A proline in a surface loop marks this site on a GNAT family acetyltransferase from Actinoalloteichus. Beside it lies a leucine on a strand, and around the pair are an acidic loop, several arginines and a histidine on a helix.

Target sequence: MRTRVLIRARRPEDLDGCVAMLGDTHRADGYPTRWPADPARWLRPPGPVLGSWVAVDSGAVGSLLGHVTLVAADEEIAGRAWLRHAGPAAARPAGISRLFVSPVARSRGVGTLLLDAACAQAGRHGLLPVLDVLDRDRAAVLFYLRYGFRQIDAVPMELNGVQETARCLALRT

Starting design, a 79-residue minibinder: DRDERTREFLRDLLDQEHDYFKPDLSPAEREQGERDKAKLRRLVDEGDPGIPEKVKELLREFGLFAARVIRWILRYLAD

Structure prediction before any mutation:
Amino acid sequence: MRTRVLIRARRPEDLDGCVAMLGDTHRADGYPTRWPADPARWLRPPGPVLGSWVAVDSGAVGSLLGHVTLVAADEEIAGRAWLRHAGPAAARPAGISRLFVSPVARSRGVGTLLLDAACAQAGRHGLLPVLDVLDRDRAAVLFYLRYGFRQIDAVPMELNGVQETARCLALRT
Amino acid sequence: DRDERTREFLRDLLDQEHDYFKPDLSPAEREQGERDKAKLRRLVDEGDPGIPEKVKELLREFGLFAARVIRWILRYLAD
């Protein structure tokens, strides 16, 4: 029987596996752009955290396929952009963060399933999903646009001595 | 029901694995921070009416929580 992708809440014991998977994505795709000095800490952002999920292979014990975290975004670049764009009466933003898929699990819809979980949690609390993504990461930009995000701003930034542009995206309502 | 929305929100938040407290706390301060967090959880779990106002009052006493956490809870409750 073919195995299925299941989405569940991240547990403390998943953290080592998530660090290993992040290493795989860094080697394969350069994500994250700069390898963190403490990757386990990087996967536990200061919050407030509204949820963290992993994708797992239902037929393989300990096989992690992907990861996502949802955070408060009022003070993040994309959340601030949303508040400027939509005004004071709009739903408050929640940020999609730390979304990555194992290179060996690509093309199985894992990213979409992870976004579904994070966005459902945001919706449960009346929050509007937002994110920022580097313009040069063309595959990620296209993925988010196809999922239903729209660009609401673009912000210049310097990363590793290089000028970059961060696209700020918000989920279409 | 605003009370129930607040309880659900805080319950979900309190179940998350993140650092609720100011950085560089002593072990004794972290213990007190955990007791403060437990007070908030008990308030949420007890189901008494007026939860948003009671949470706001309780948070004024939480000197060990990170300011970012307090600000976000208060902004959510103001909706």

All structures and outcomes here are predictions from models, and none has been checked by experiment.

The binder meets the site with helix 1, the loop after it, and helix 4. Its Leu13, His18, Arg68 and Trp72 gather around the target's Pro48. Its Phe9, Asp12 and Tyr76 meet the target's His125, while its helix 4 arginines face the target's Glu75 and Glu76. Each variant makes one or two replacements in the incumbent, the leading design at that point, and is compared with it.

## Variant 1: Y20W

Y20W is predicted to boost binding. Neither tyrosine nor the larger tryptophan keeps steady contact with the target from this binder loop position. Nearby, binder Gln16 gains a contact with the target's Gly51, while binder Arg75 loses one with the target's Asp74. These shifts do not clearly explain the gain, which may be an indirect effect on the loop's shape. The variant becomes the incumbent, and Trp20 is carried forward.

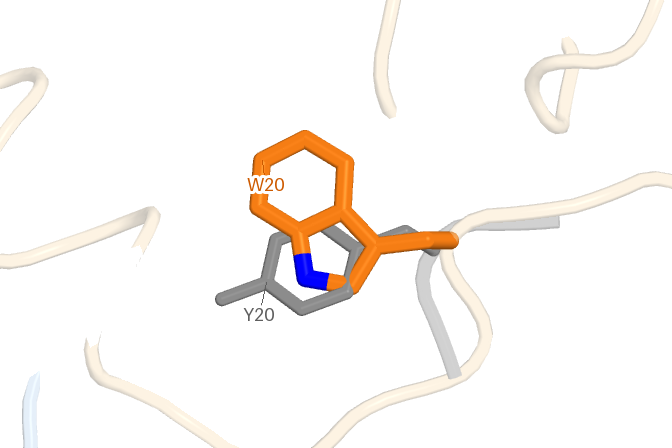
Y20W, with the old side chain gray and the new one orange; target residues, blue in these close-ups, are too distant to be drawn here. Dashes in these pictures mark polar contacts in a single prediction; the text goes by what most predictions agree on, which may be fewer bonds.

## Variant 2: Y76R

With Y76R, the design is expected to be a weaker binder. Tyr76, on binder helix 4, lies against the target's His125 and Leu127 and hydrogen-bonds to the His125 backbone. Arginine keeps the hydrogen bond but loses the packing, which suggests that this patch suits a broad ring better than a flexible, charged chain. Binder Glu17 also loses its salt bridge to the target's Arg44. Tyr76 stays.

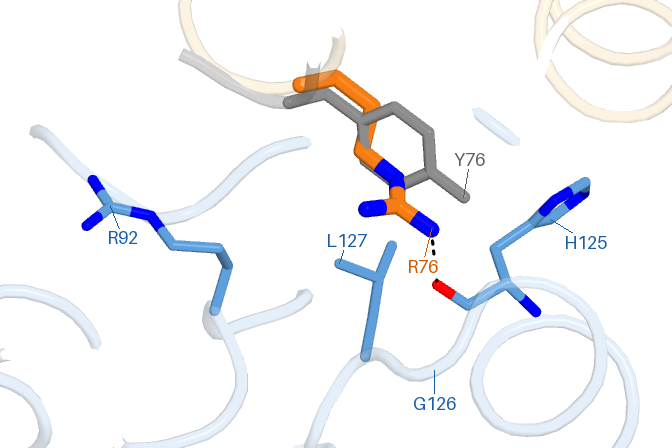
Y76R beside the target's Arg92, His125, Gly126 and Leu127.

## Variant 3: V69M

V69M comes out behind in the prediction. Val69, on binder helix 4, only grazes the target's Pro48, whereas methionine reaches it fully. Binder Trp72 also gains a hydrogen bond to the target's Asp74. However, the binder's Asp12, His18 and Asp19 lose their links to the target's Arg124, Gly47 and Pro46 backbone, respectively. The longer side chain may nudge the rest of the interface out of place, and it is not kept.

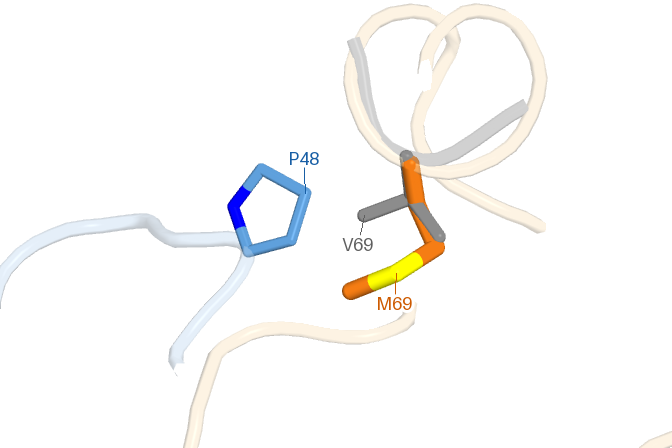
V69M next to the target's Pro48.

## Variant 4: D12L and W72H

The pairing of D12L with W72H is predicted to be severely damaging. Asp12, on binder helix 1, hydrogen-bonds to the target's Gln121 and His125 and forms a salt bridge with Arg124. Leucine trades these for nonpolar contact with Leu50, Gln121 and His125. On helix 4, Trp72 covers the target's Pro48, Leu50, Ala72 and Leu127, but the smaller, more polar histidine misses both leucines. Either loss could account for the result, and neither replacement is retained.

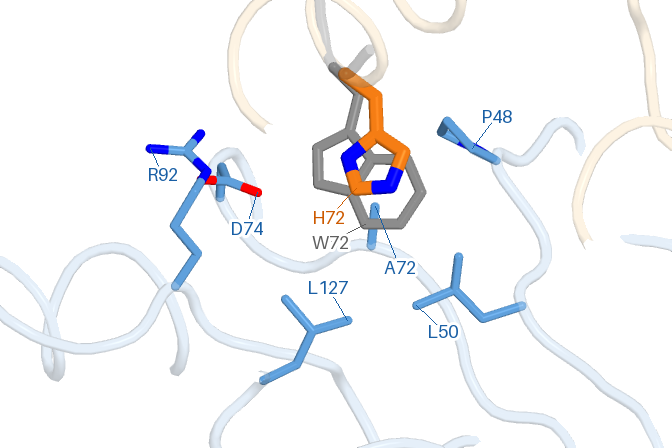
W72H among the target's Pro48, Leu50, Ala72, Asp74, Arg92 and Leu127.

## Variant 5: D19G and R75G

Together, D19G and R75G score far below the incumbent. Asp19, in the binder loop, forms a salt bridge with the target's Arg41 and a backbone hydrogen bond with Pro46. Arg75, on helix 4, pairs with the target's Glu75 and rests against Arg92 despite their like charges. Glycines remove both charged side chains and loosen the backbone. The variant cannot be placed reliably on the target, so its contacts are unknown, and it is dropped.

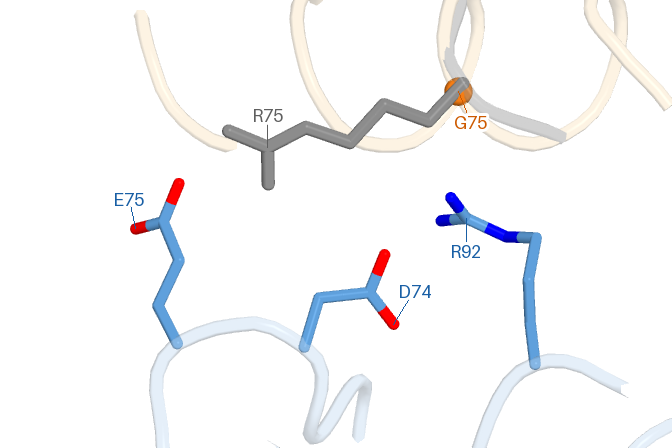
R75G overlaid on the earlier design's pose, with the target's Asp74, Glu75 and Arg92.

## Variant 6: H18I and R75W

H18I with R75W is predicted to diminish binding sharply. His18, in the binder loop, lies along the target's Gly47, Pro48 and Val49 and hydrogen-bonds to the Val49 backbone. Isoleucine, lacking a polar group, keeps only nonpolar contact with Val49. Trp75 reaches the target's Asp74, Arg92 and Pro93 but gives up arginine's salt bridge to Glu75. The added bulk seems not to repay the lost polar links, though the two effects cannot be separated. The incumbent stands.

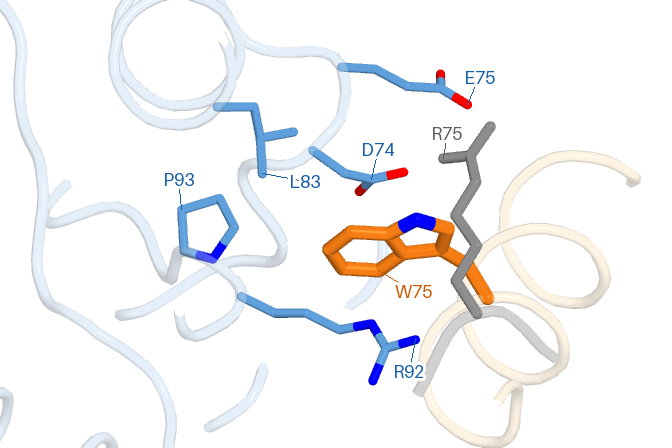
R75W with the target's Asp74, Glu75, Leu83, Arg92 and Pro93.

## Variant 7: F9Y and R75P

A design carrying F9Y and R75P is expected to be a much weaker binder. In the incumbent, Phe9 on helix 1 touches the target's Leu50 and His125, and tyrosine adds a hydroxyl to that ring. Proline removes Arg75's charge pairing with the target's Glu75 and is likely to distort helix 4. That makes proline the more obvious suspect, but no dependable binding arrangement emerges to confirm it. Both are discarded.

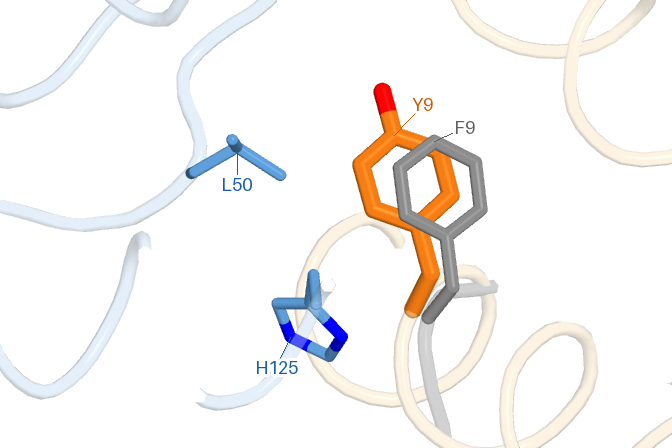
F9Y overlaid on the earlier design's pose, with the target's Leu50 and His125.

## Variant 8: L13F

L13F falls far behind in the prediction. Leu13, on binder helix 1, sits against the target's Pro48, and phenylalanine touches Leu50 as well. Yet binder Asp12 loses its salt bridge to the target's Arg124, and binder His18 and Asp19 lose their links to Gly47 and the Pro46 backbone. The same losses accompany V69M, suggesting that these two positions facing Pro48 have little spare room. Leu13 remains.

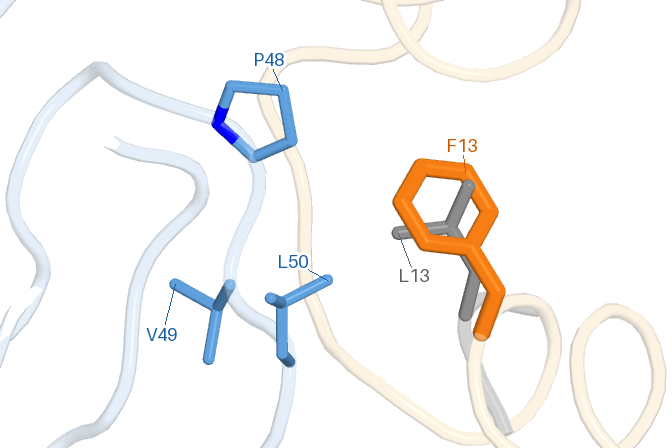
L13F against the target's Pro48, Val49 and Leu50.

## Variant 9: D79R

D79R is predicted to be tolerated, with no clear gain or loss. The binder's last residue touches the target's Arg92 as either aspartate or arginine, and binder Trp72 loses its contact with the target's Leu127. Since reversing the charge matters so little, this terminal contact probably does not depend on charge pairing. The incumbent keeps Asp79.

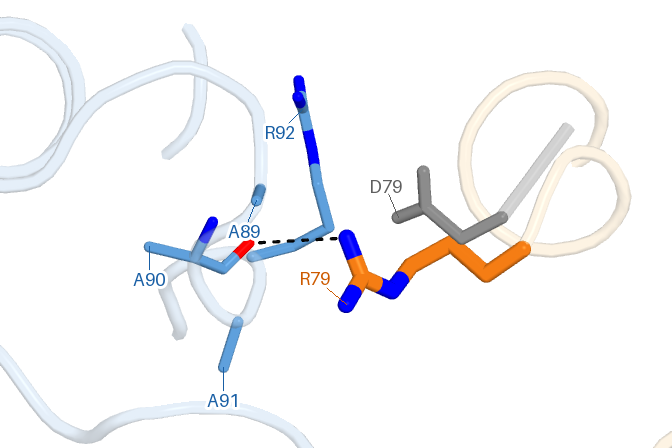
D79R near the target's Ala89, Ala90, Ala91 and Arg92.

## Variant 10: R5L and D12N

Combining R5L with D12N scores below the incumbent. On binder helix 1, Leu5 reaches the target's Arg124 and His125, where Arg5 makes no lasting contact. Asparagine resembles Asp12 in shape but is uncharged, and it exchanges the links to the target's Gln121, Arg124 and His125 for a hydrogen bond to the Leu50 backbone. Binder Phe9 loses contact with His125, and binder Tyr76 with Leu127 and the His125 backbone. Either replacement may drive this rearrangement, and neither is kept.

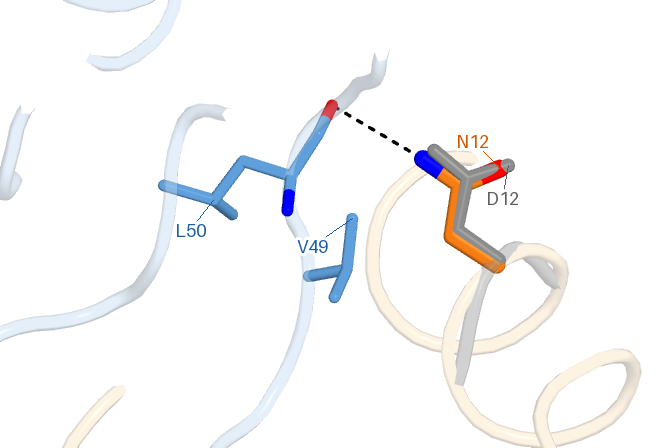
D12N with the target's Val49 and Leu50, the old binder overlaid on the new pose.

## Variant 11: E8Q and D12I

E8Q plus D12I is predicted to be strongly damaging. Position 8 on binder helix 1 only brushes the target's His125, before and after. Isoleucine at 12 contacts the target's Leu50 and His125 but cannot reproduce aspartate's hydrogen bonds or salt bridge. The binder's Glu17 and Tyr76 also lose contacts. D12I looks the likelier cause, though it is not tried alone, and the incumbent is unchanged.

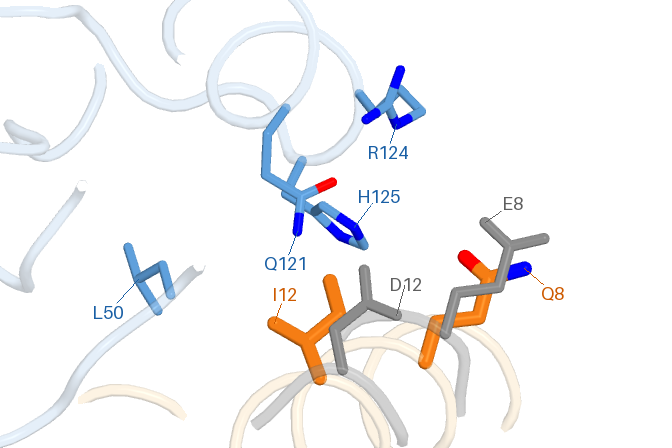
D12I and E8Q with the target's Leu50, Gln121, Arg124 and His125.

## Variant 12: E17Y and R68K

The prediction puts E17Y with R68K far behind. Glu17, in the binder loop, forms a salt bridge with the target's Arg44, which tyrosine cannot do. Arg68, on helix 4, hydrogen-bonds to the target's Gly47 backbone and pairs with Glu76. Lysine keeps the charge but lacks the broad guanidinium group suited to linking both. The variant's placement is too uncertain to show which change matters more, and it is set aside.

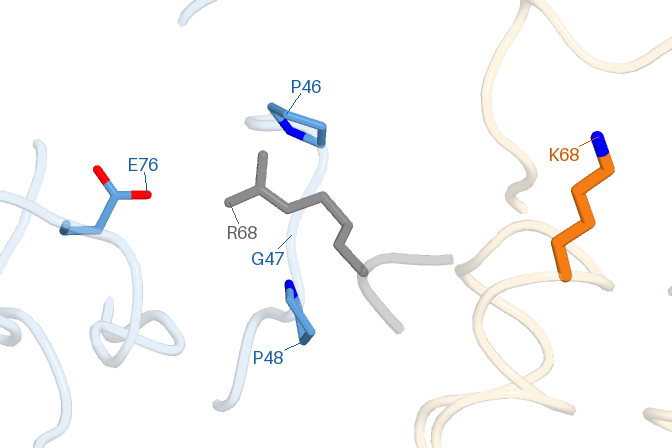
R68K overlaid on the earlier design's pose, with the target's Pro46, Gly47, Pro48 and Glu76.

## Variant 13: E8D

E8D scores about level with the incumbent. Aspartate shortens this binder side chain while preserving its charge, and like glutamate it merely skims the target's His125. The result fits a position at the edge of the interface. Glu8 is retained.

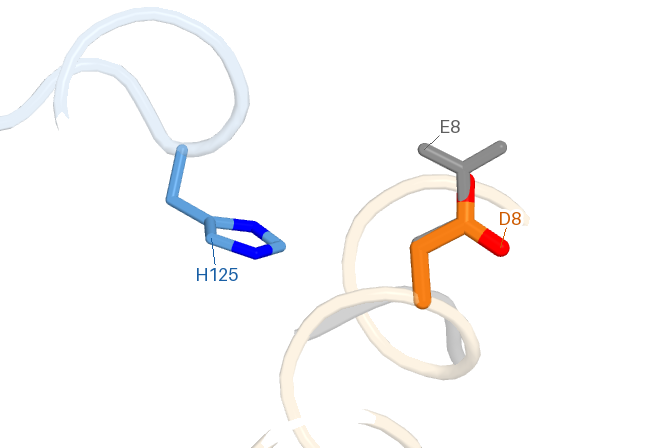
E8D near the target's His125.

## Variant 14: D12S and D79E

D12S and D79E together are predicted to diminish binding greatly. Binder Ser12 still hydrogen-bonds to the target's Gln121 and His125, but the Arg124 salt bridge and the packing against His125 are gone. Glu79 touches the target's Arg92 as Asp79 does, although binder Arg75 no longer does. Because position 79 tolerates even a charge reversal, the loss of Asp12 is the more plausible cause. Neither replacement goes forward.

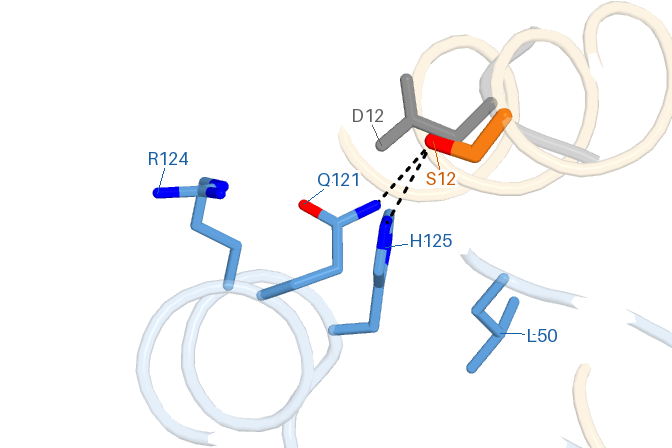
D12S with the target's Leu50, Gln121, Arg124 and His125.

## Variant 15: D19W

D19W alone is expected to make a far weaker binder. It exchanges the small acid that pairs with the target's Arg41 and lies against Pro46 for a bulky, neutral ring. The modelling yields no trustworthy complex. Lost charge pairing would fit both this result and the variant containing D19G, and crowding may contribute here too. Asp19 stays.

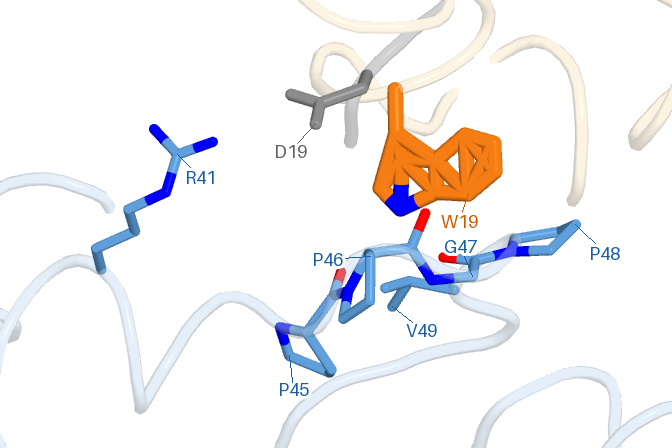
D19W beside the target's Arg41 and its loop from Pro45 to Val49.

## Variant 16: H18N and W72F

H18N with W72F is predicted to be advantageous. Binder Asn18 gives up the target's Gly47 but preserves histidine's contacts with Pro48 and Val49, including the hydrogen bond to the Val49 backbone. Phe72 no longer reaches the target's Leu127 but still covers Pro48, Leu50 and Ala72. Binder Arg68 gains contact with the target's Pro46, and Arg75 with Asp74, while binder Phe9, Gln16 and Asp19 lose contacts.

Unlike the earlier isoleucine and histidine replacements, these smaller residues preserve the Val49 hydrogen bond and the Leu50 contact. They may let the binder settle more comfortably, though neither can be credited alone. Both join Trp20 in the new incumbent.

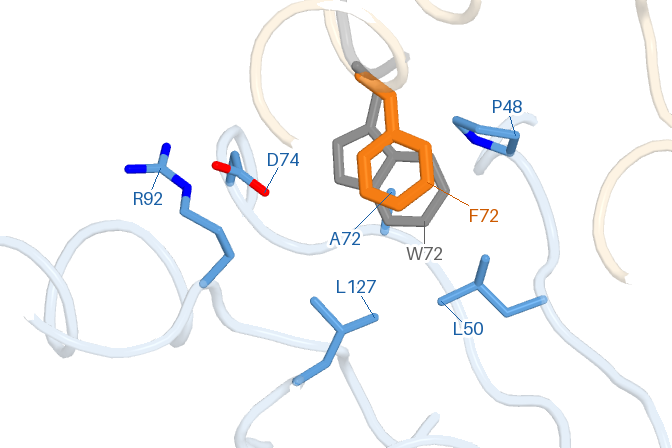
W72F among the target's Pro48, Leu50, Ala72, Asp74, Arg92 and Leu127.

## Variant 17: E17P

E17P scores far below the new incumbent. Proline removes the binder's salt bridge to the target's Arg44 and constrains the loop backbone, and the variant has no reliable predicted position on the target. The variant containing E17Y also lacks this acid and fares poorly, so the charge probably matters, perhaps along with loop shape. Glu17 is kept.

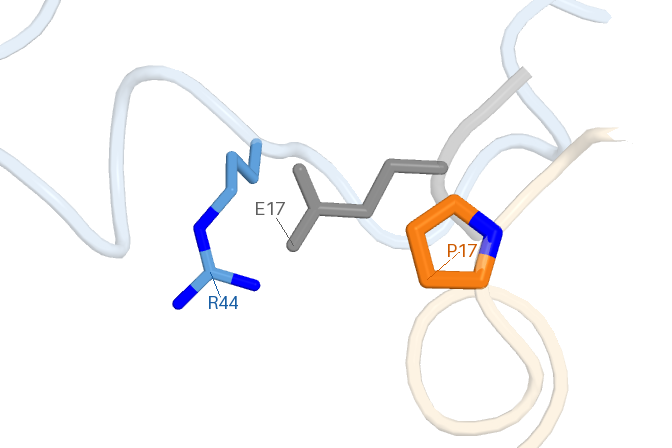
E17P overlaid on the earlier design's pose, with the target's Arg44.

## Variant 18: E17P and V69I

E17P combined with V69I is predicted to be heavily damaging. Isoleucine slightly enlarges binder Val69, which makes only glancing contact with the target's Pro48, while proline again removes the partner of the target's Arg44. The bound arrangement is again unresolved. E17P alone suffices for such a result, so little can be learned about isoleucine, and the incumbent stands.

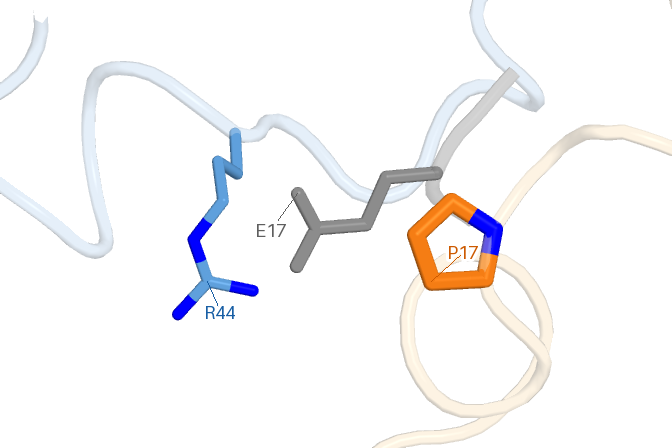
E17P overlaid on the earlier design's pose, with the target's Arg44.

## What the target wants

The overall best design is variant 16, carrying H18N, Y20W and W72F. It scores far above the starting design, and its interface is predicted with confidence.

Final sequence: DRDERTREFLRDLLDQENDWFKPDLSPAEREQGERDKAKLRRLVDEGDPGIPEKVKELLREFGLFAARVIRFILRYLAD

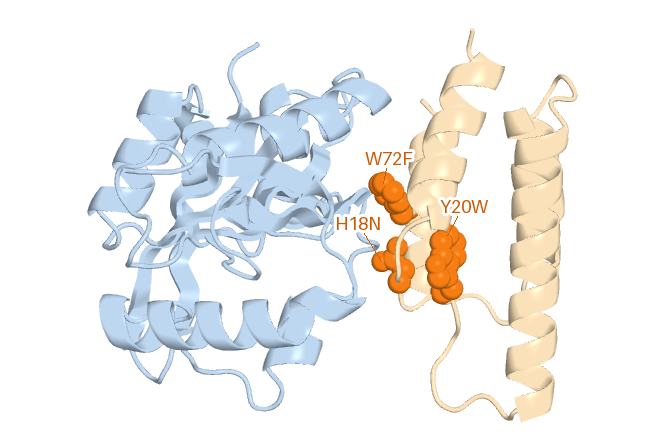
The final complex, with the target pale blue, the binder pale orange and the side chains that differ from the start as orange spheres.

The predictions favor a closely fitted nonpolar center around the target's Pro48 and Leu50, supplied by binder Leu13 and Phe72, with Val69 kept small. Next to it, they favor a polar side chain at 18 that can hydrogen-bond to the target's Val49 backbone. Against the target's His125 they favor the rings of Phe9 and Tyr76, the latter also covering Leu127.

Around this center, the models prefer complementary charges. The binder's Asp12, Glu17 and Asp19 meet the target's Arg124, Arg44 and Arg41, respectively, and its Arg68, Arg71 and Arg75 face the acidic loop bearing Glu75 and Glu76. Much of this evidence comes from paired replacements, and Arg71 is never varied. Binder positions 8 and 79 appear more forgiving, while Trp20 is favored without steady target contact.

The changes to avoid, by these predictions, are extra bulk at 13 or 69, loss of the ring at 76, removal of the paired charges, and proline at 17 or probably within helix 4. A new nonpolar contact is not expected to help when it costs the polar links around it.